The target was a multi-ubiquitin domain-containing protein.

Target sequence: MTATATEKHTDDNDNNGNKGHPTKTFTLIINTRKTDWNKEQISYEDLVQIRFPGKVLDETEEVTIAYTRGPKENREGSLTAGRSVYVKNQMTFDVYLTIRS

Starting nanobody, numbered sequentially along the chain: QVQLQESGGGLVQAGGSLRLSCAASEHLSSSYAVGWFRQAPGKEREFVAAIFLSNGGTYYADSVKGRFTISRDNAKRTQYLQMSSLKPEDTAVYYCAAWRILRRRTSGDSGYYWGQGTQVTVSS

Here is the predicted structure of the unmutated complex.
Amino acid sequence: MTATATEKHTDDNDNNGNKGHPTKTFTLIINTRKTDWNKEQISYEDLVQIRFPGKVLDETEEVTIAYTRGPKENREGSLTAGRSVYVKNQMTFDVYLTIRS
Amino acid sequence: QVQLQESGGGLVQAGGSLRLSCAASEHLSSSYAVGWFRQAPGKEREFVAAIFLSNGGTYYADSVKGRFTISRDNAKRTQYLQMSSLKPEDTAVYYCAAWRILRRRTSGDSGYYWGQGTQVTVSS
Repeated sequence: MTATATEKHTDDNDNNGNKGHPTKTFTLIINTRKTDWNKEQISYEDLVQIRFPGKVLDETEEVTIAYTRGPKENREGSLTAGRSVYVKNQMTFDVYLTIRS
Repeated sequence: QVQLQESGGGLVQAGGSLRLSCAASEHLSSSYAVGWFRQAPGKEREFVAAIFLSNGGTYYADSVKGRFTISRDNAKRTQYLQMSSLKPEDTAVYYCAAWRILRRRTSGDSGYYWGQGTQVTVSS
């Protein structure tokens, strides 16, 4: 008899039950400006807010994000809405807004 | 419908401090950012500070970094802007705001919920 219930722990609200631990501070380059970042990942939404604080995009606007010098999990590429990438020191982001007229 | 109410504005001497409060009429989900904008006479409304409700991340305009601190008491549905080292150029009507992260607005819709504004006047 080998009936085994497959179980996965799903306690995501322990999103930092150990969050009080010291986390590395990374220096990120965002459109040539240095920005301190203290999380292992950065999202599309984080970068939009850093680059365009307080902005709500309208239907004619699109933000494009490209990154380089990332860690081995994501060395370079494009970052789209709802997604995140791992960071490392000196990782470089280009965040730009395109407006249709 | 979210309603926002500011309080705490007033007249203060340069170098002084002031704390603004903004209470929301209902619970805001983690998909929101809340924050502050300000508008001086003859100028466009400008961003001051924001906090993401999803992760508590804070963001500041360059002109206020190191002098202003945004914080939030989720139980009271209230955010605060602690203003220190105030300068005459900080004089403005301060507006509390709430918006969803990356929700696109359509024509005719600003994409923000706004408070009515509270005056901050910094005398030299």

All structures and binding effects described here were predicted by computation, and none was measured in a laboratory.

The first mutant carried R105S in the binder's CDR3. The arginine had rested against target V56 and D58, with a salt bridge to D58 and backbone hydrogen bonds to L57 and E59. The mutant ranked worse than the starting design, which remained the incumbent. It could not be placed reliably on the target, but serine probably offered too little reach and no charge for the aspartate.

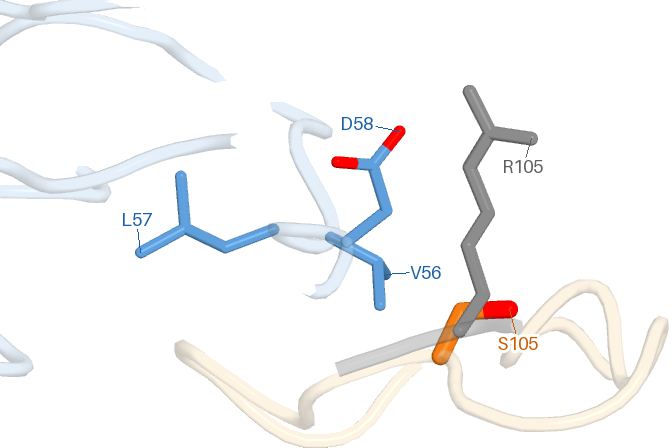
R105S beside target V56, L57 and D58, with the old side chain gray, the new one orange and target residues blue. Throughout, dashed lines are the polar contacts of just the one model drawn; the text goes by what most predictions agree on, which may be fewer bonds.

Y112K replaced a CDR3 tyrosine that lay against target V56 and hydrogen-bonded to the backbone of G54 and V56. The predicted effect was positive, and this mutant became the incumbent. Lysine kept the G54 bond and V56 contact, while a shifted pose brought binder F52 against target W37 and I50. A flexible hydrogen-bond donor may have let the nanobody settle more favorably.

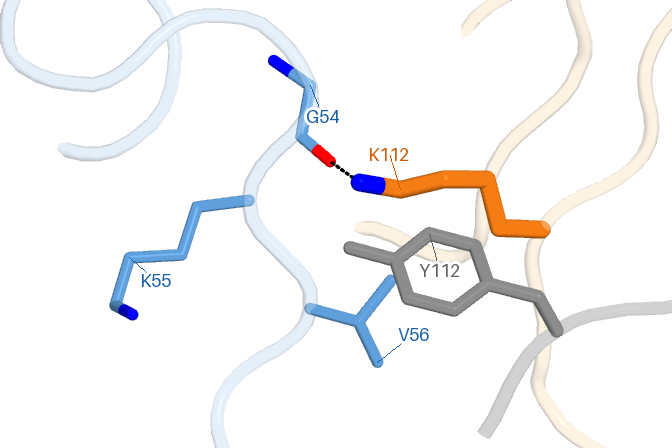
Y112K with target G54, K55 and V56.

R104K changed a CDR3 arginine that now only grazed target L57 and D58. This mutant was predicted to bind better and was carried forward. Lysine lay against target V56 and formed a backbone-to-backbone hydrogen bond with L57, suggesting that its smaller charged tip fitted this loop more easily.

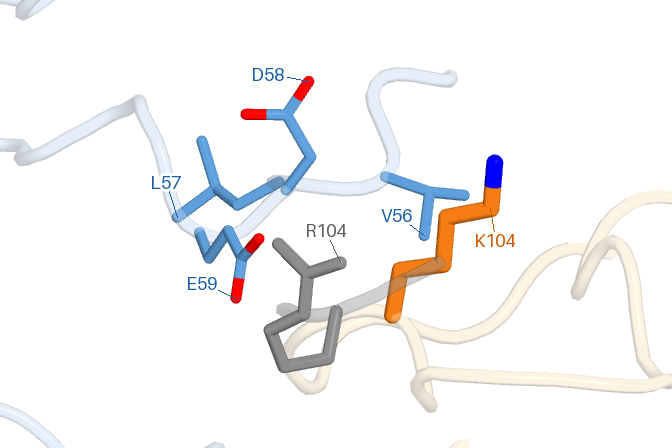
R104K alongside target V56 through E59.

F52L and Y59E were tried together in CDR2. The phenylalanine had contacted target W37, D46 and Q49, while the tyrosine touched T35 and I50 and bonded to the I50 backbone. The pair ranked far worse and was dropped. In a shifted pose, leucine no longer reached W37, and glutamate sat near the like-charged D46. Lost aromatic packing or repulsion could have been responsible.

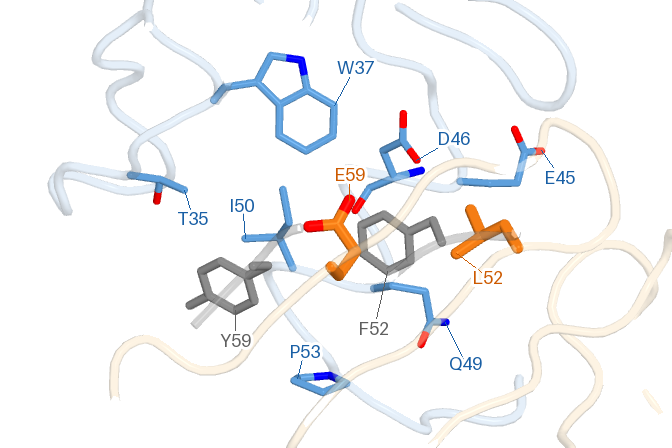
F52L and Y59E among target T35, W37, D46, Q49 and I50.

F52K alone replaced the same ring that met target W37, D46 and Q49. By the model, the mutant was far less likely to bind, so the incumbent stayed. Lysine formed a salt bridge with D46, but the pose moved and binder N55 lost its hydrogen bonds to target K39 and D46. A charge pair apparently could not replace the ring's broad packing surface.

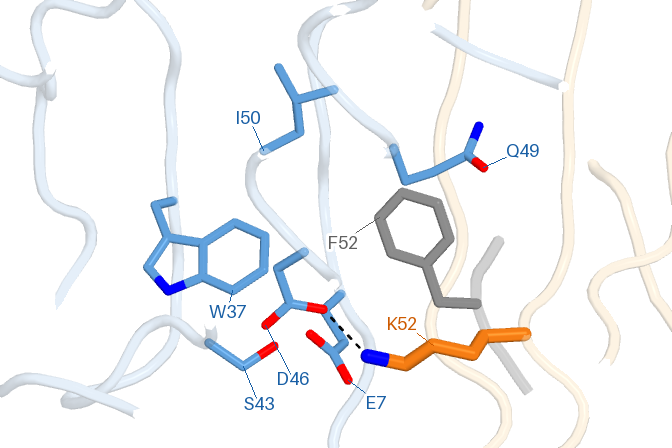
F52K with target W37, D46, Q49 and I50.

The next mutant combined S54Y in CDR2 with K112T. The serine had brushed target D46, and the lysine had touched G54 and V56, bonding to the G54 backbone. The ranking was about the same, and neither edit was kept. Tyrosine hydrogen-bonded to target S43 and D46, whereas threonine lost the G54 bond, so a gain may have offset a loss.

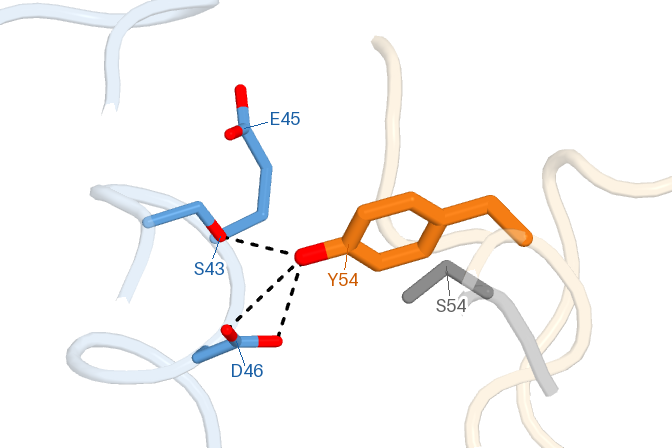
S54Y near target S43, E45 and D46.

I101T and R103H came together in CDR3. The isoleucine had leaned on target E45 and Q49, and the arginine on L57 and D58, with hydrogen bonds to the backbone of D58 and E61. The mutant ranked better and became the incumbent. Threonine kept the Q49 contact, while histidine had no lasting partner. As the pose shifted, binder K104 gave up its earlier contacts to lie along target L57 and D58 and bond to the E61 backbone, perhaps covering for the missing arginine. This comparison could not separate the two edits.

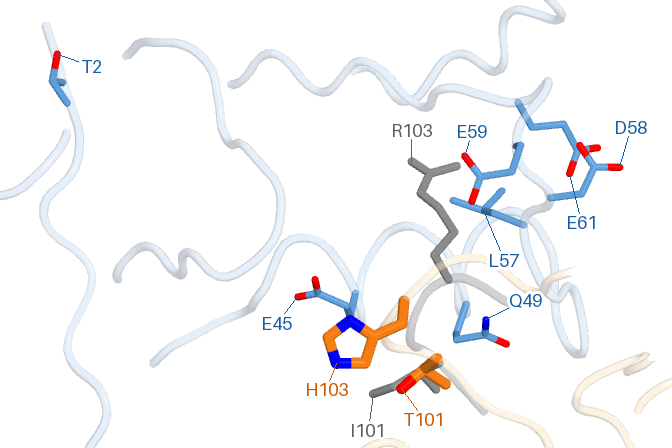
I101T and R103H with target E45, Q49, L57, D58 and E61.

K112D reversed the charge of the lysine that bonded to the target's G54 backbone and touched V56. The predicted effect was strongly negative, and lysine stayed. Aspartate hardly reached V56, and binder K104 lost a salt bridge to target E62. A short acid cannot donate the hydrogen bond and was probably unwelcome near this acidic loop.

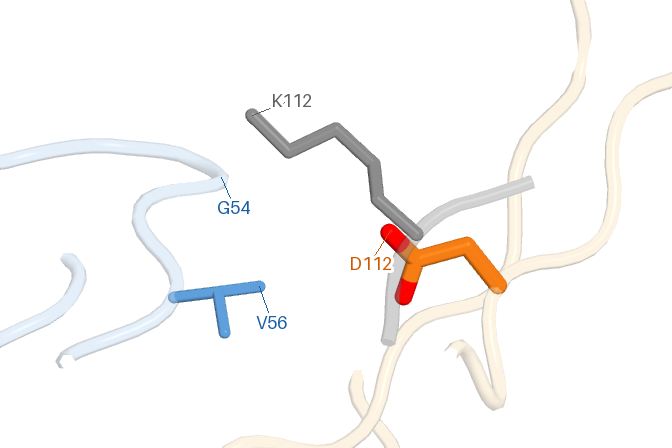
K112D beside target G54 and V56.

Y59W enlarged the CDR2 ring resting on target T35 and I50. This mutant was predicted to bind far worse and was discarded. Tryptophan touched the same residues, so the contacts did not explain the drop.

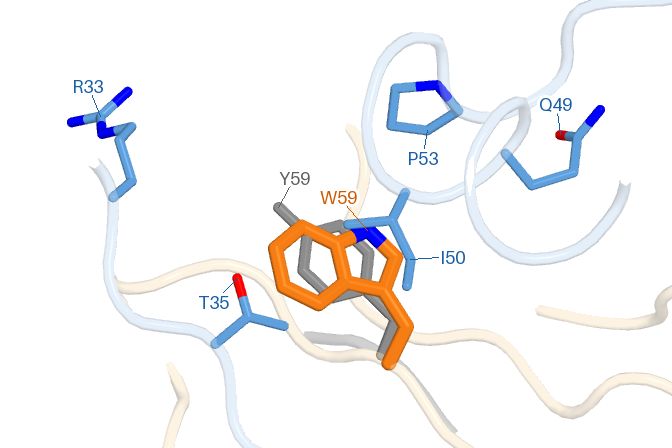
Y59W with target R33, T35, I50 and P53.

K112L put a hydrophobic residue in place of the lysine that held the target's G54 backbone and met V56. It ranked worse, leaving the incumbent unchanged. Leucine only skimmed both residues, and the salt bridge from binder K104 to target E62 again disappeared. Hydrophobicity alone seemed a poor substitute for a long chain ending in a donor.

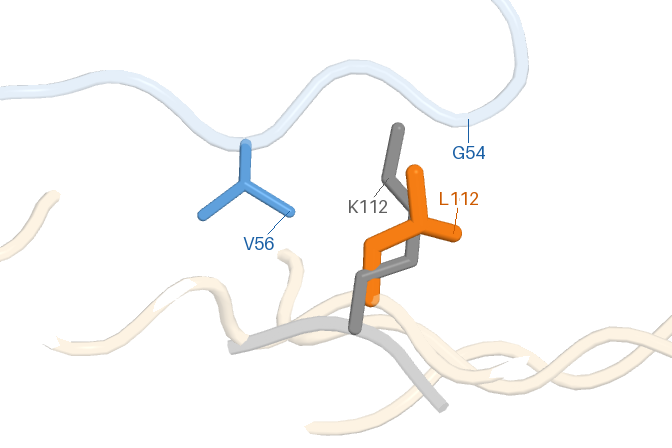
K112L next to target G54 and V56.

G56Y and G57L added bulk to CDR2, where both glycines had lightly touched target N38 and K39, and the second also W37. The pair was far less likely to bind, by the model, and was set aside. Leucine settled against W37 and K39, but tyrosine found no stable contact. The pose shifted, separating binder F52 from target W37 and breaking the bond from binder N55 to target D46. The bulk may have pushed the loop out of position.

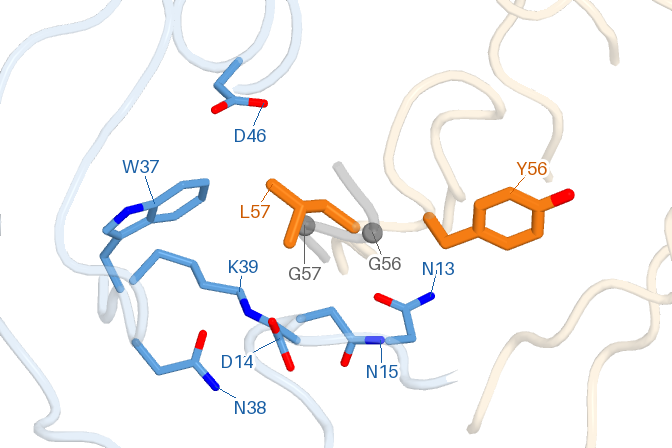
G56Y and G57L with target W37, N38, K39 and D46.

G56N and Y59D changed the glycine near target N38 and K39 and the tyrosine lying on T35 and I50. The predicted effect was positive, and both edits entered the incumbent. Asparagine only brushed K39, aspartate kept the I50 contact, and binder T58 lost its hydrogen bonds to target N38. These contacts did not account for the gain, but the result cautioned against blaming negative charge alone for the earlier mutant containing Y59E.

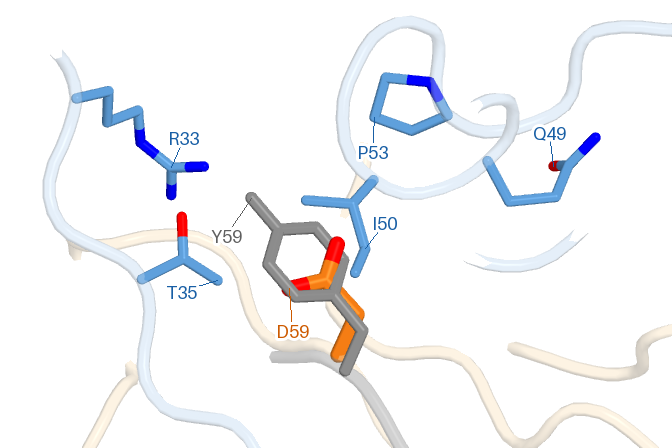
Y59D among target R33, T35, Q49 and I50.

D59V and K112R replaced the aspartate touching target I50 and the lysine engaging G54 and V56. The mutant ranked worse and was not kept. Valine reached target W37 as well as I50, and arginine reproduced the lysine's contacts. Added packing was thus no guarantee of improvement, and neither edit could be singled out as the cause.

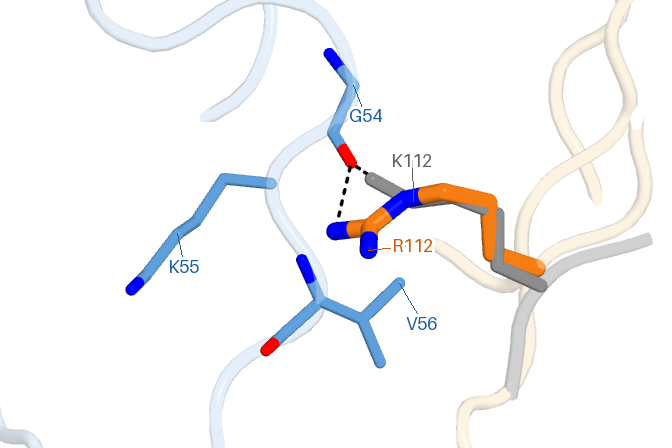
K112R with target G54, K55 and V56.

W99L removed a CDR3 tryptophan that spanned target Q49, G54 and V56 and hydrogen-bonded to Q49. The mutant was predicted to bind far worse, so tryptophan remained. No dependable arrangement of the complex emerged. Leucine presumably lacked the breadth to bridge the target's helix and adjoining loop.

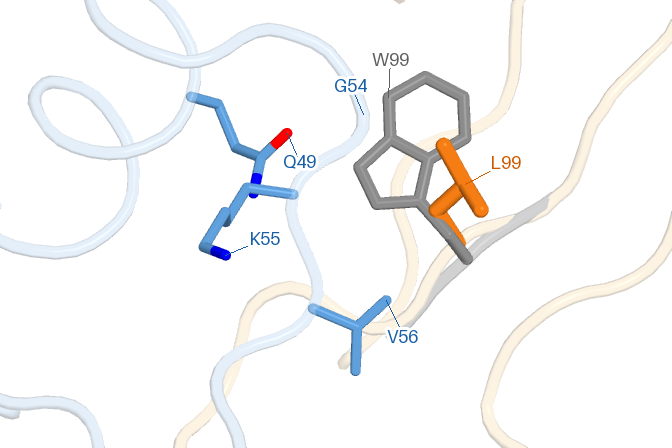
W99L overlaid on the earlier design's pose, with target Q49, G54, K55 and V56.

H103R restored the CDR3 arginine where histidine had no persistent target contact. The predicted effect was roughly neutral, and histidine stayed. Arginine regained its contacts with target L57, D58 and E61 and formed a salt bridge with E62. However, binder K104 lost its own bridge to E62, and binder R105 lost contacts with target V56 and L57. These neighbors seemed to compete for the same loop, and the tie hinted that I101T had supplied the earlier gain.

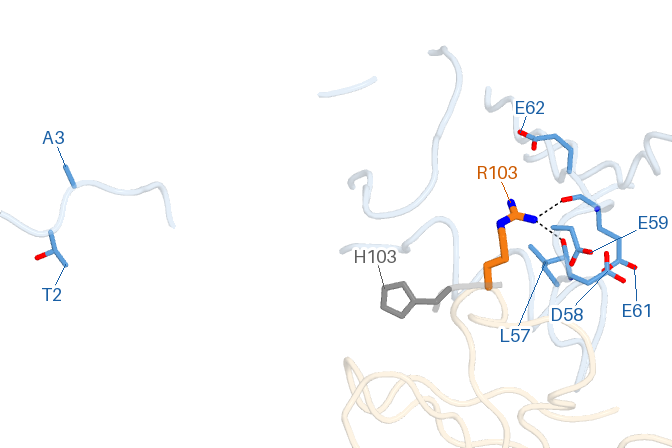
H103R beside target L57, D58, E61 and E62.

L102I and G111A altered a CDR3 leucine lying against target E45 and a glycine just within reach of target V56. Together they ranked far worse, and the incumbent stood. The model gave no trustworthy placement for this mutant. Branching near the backbone or the loss of glycine's flexibility might have distorted CDR3.

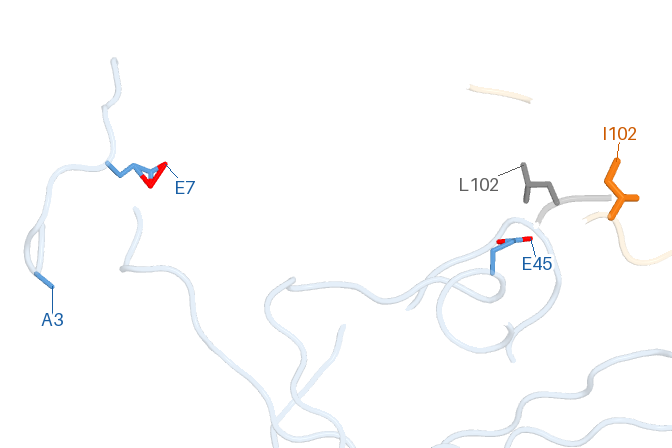
L102I with target A3, E7 and E45.

W99T put a small polar residue in place of the tryptophan that covered target Q49, G54 and V56. By the model, binding became far less likely, and the edit was dropped. The complex again had no reliable pose. With both leucine and threonine faring poorly, the large indole ring was probably what mattered.

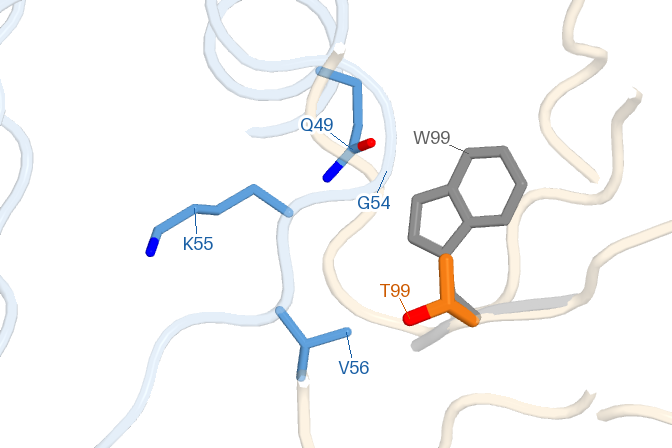
W99T overlaid on the earlier design's pose, with target Q49, G54, K55 and V56.

S30R changed a CDR1 serine that had no regular contact with the target. The ranking hardly moved, and the incumbent was retained. Arginine also found no lasting partner, probably because this position lay outside the interface.

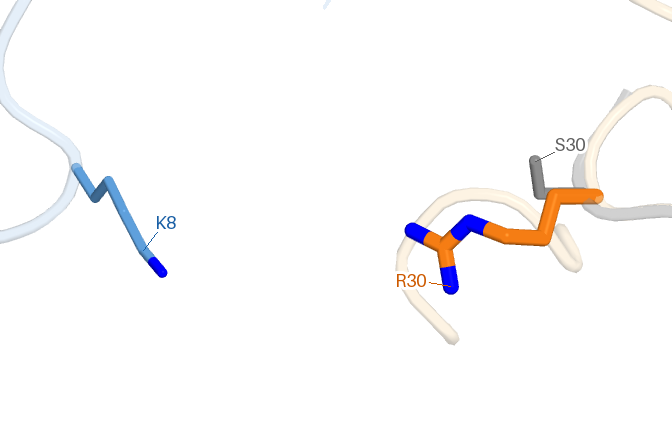
S30R with target K8.

The best design overall carried G56N, Y59D, I101T, R103H, R104K and Y112K. It ranked far better than the starting nanobody, and its interface was predicted with confidence.

Final sequence: QVQLQESGGGLVQAGGSLRLSCAASEHLSSSYAVGWFRQAPGKEREFVAAIFLSNNGTDYADSVKGRFTISRDNAKRTQYLQMSSLKPEDTAVYYCAAWRTLHKRTSGDSGKYWGQGTQVTVSS

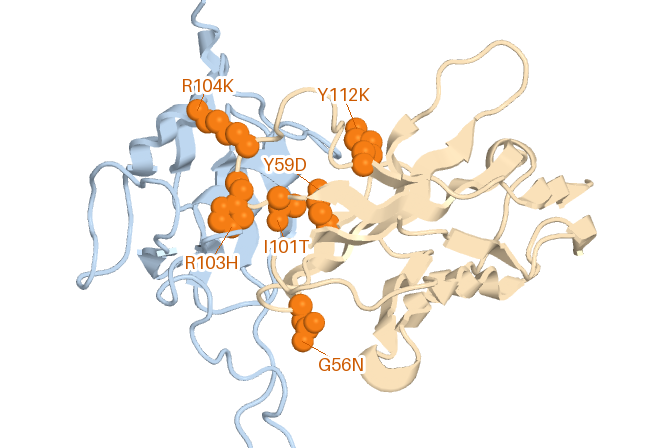
The final complex, with the target pale blue, the binder pale orange and side chains that differ from the start as orange spheres.

Against this target, the predictions favored aromatic anchors: binder F52 against target W37, D46, Q49 and I50, and binder W99 across target Q49, G54 and V56. Along the target's stretch from G54 to E62, they favored long, positive side chains able to lie against it and reach its backbone or acids, namely lysine at binder positions 104 and 112 and arginine at 105. Supporting contacts joined binder F47 to target P53, binder N55 to target K39 and D46, binder D62 to target R33, and binder L102 to target E45. Small polar residues suited binder positions 56, 59 and 101, although each arrived in a paired edit, while positions 30 and 103 tolerated change.

In the binder, the predictions argued against removing either aromatic anchor, shortening R105 to serine, placing tryptophan at 59, or putting an acid or a purely hydrophobic residue at 112. They also disfavored adding bulk at 56 and 57 together and combining L102I with G111A. New contacts generally brought no predicted benefit when they came at the expense of the anchors.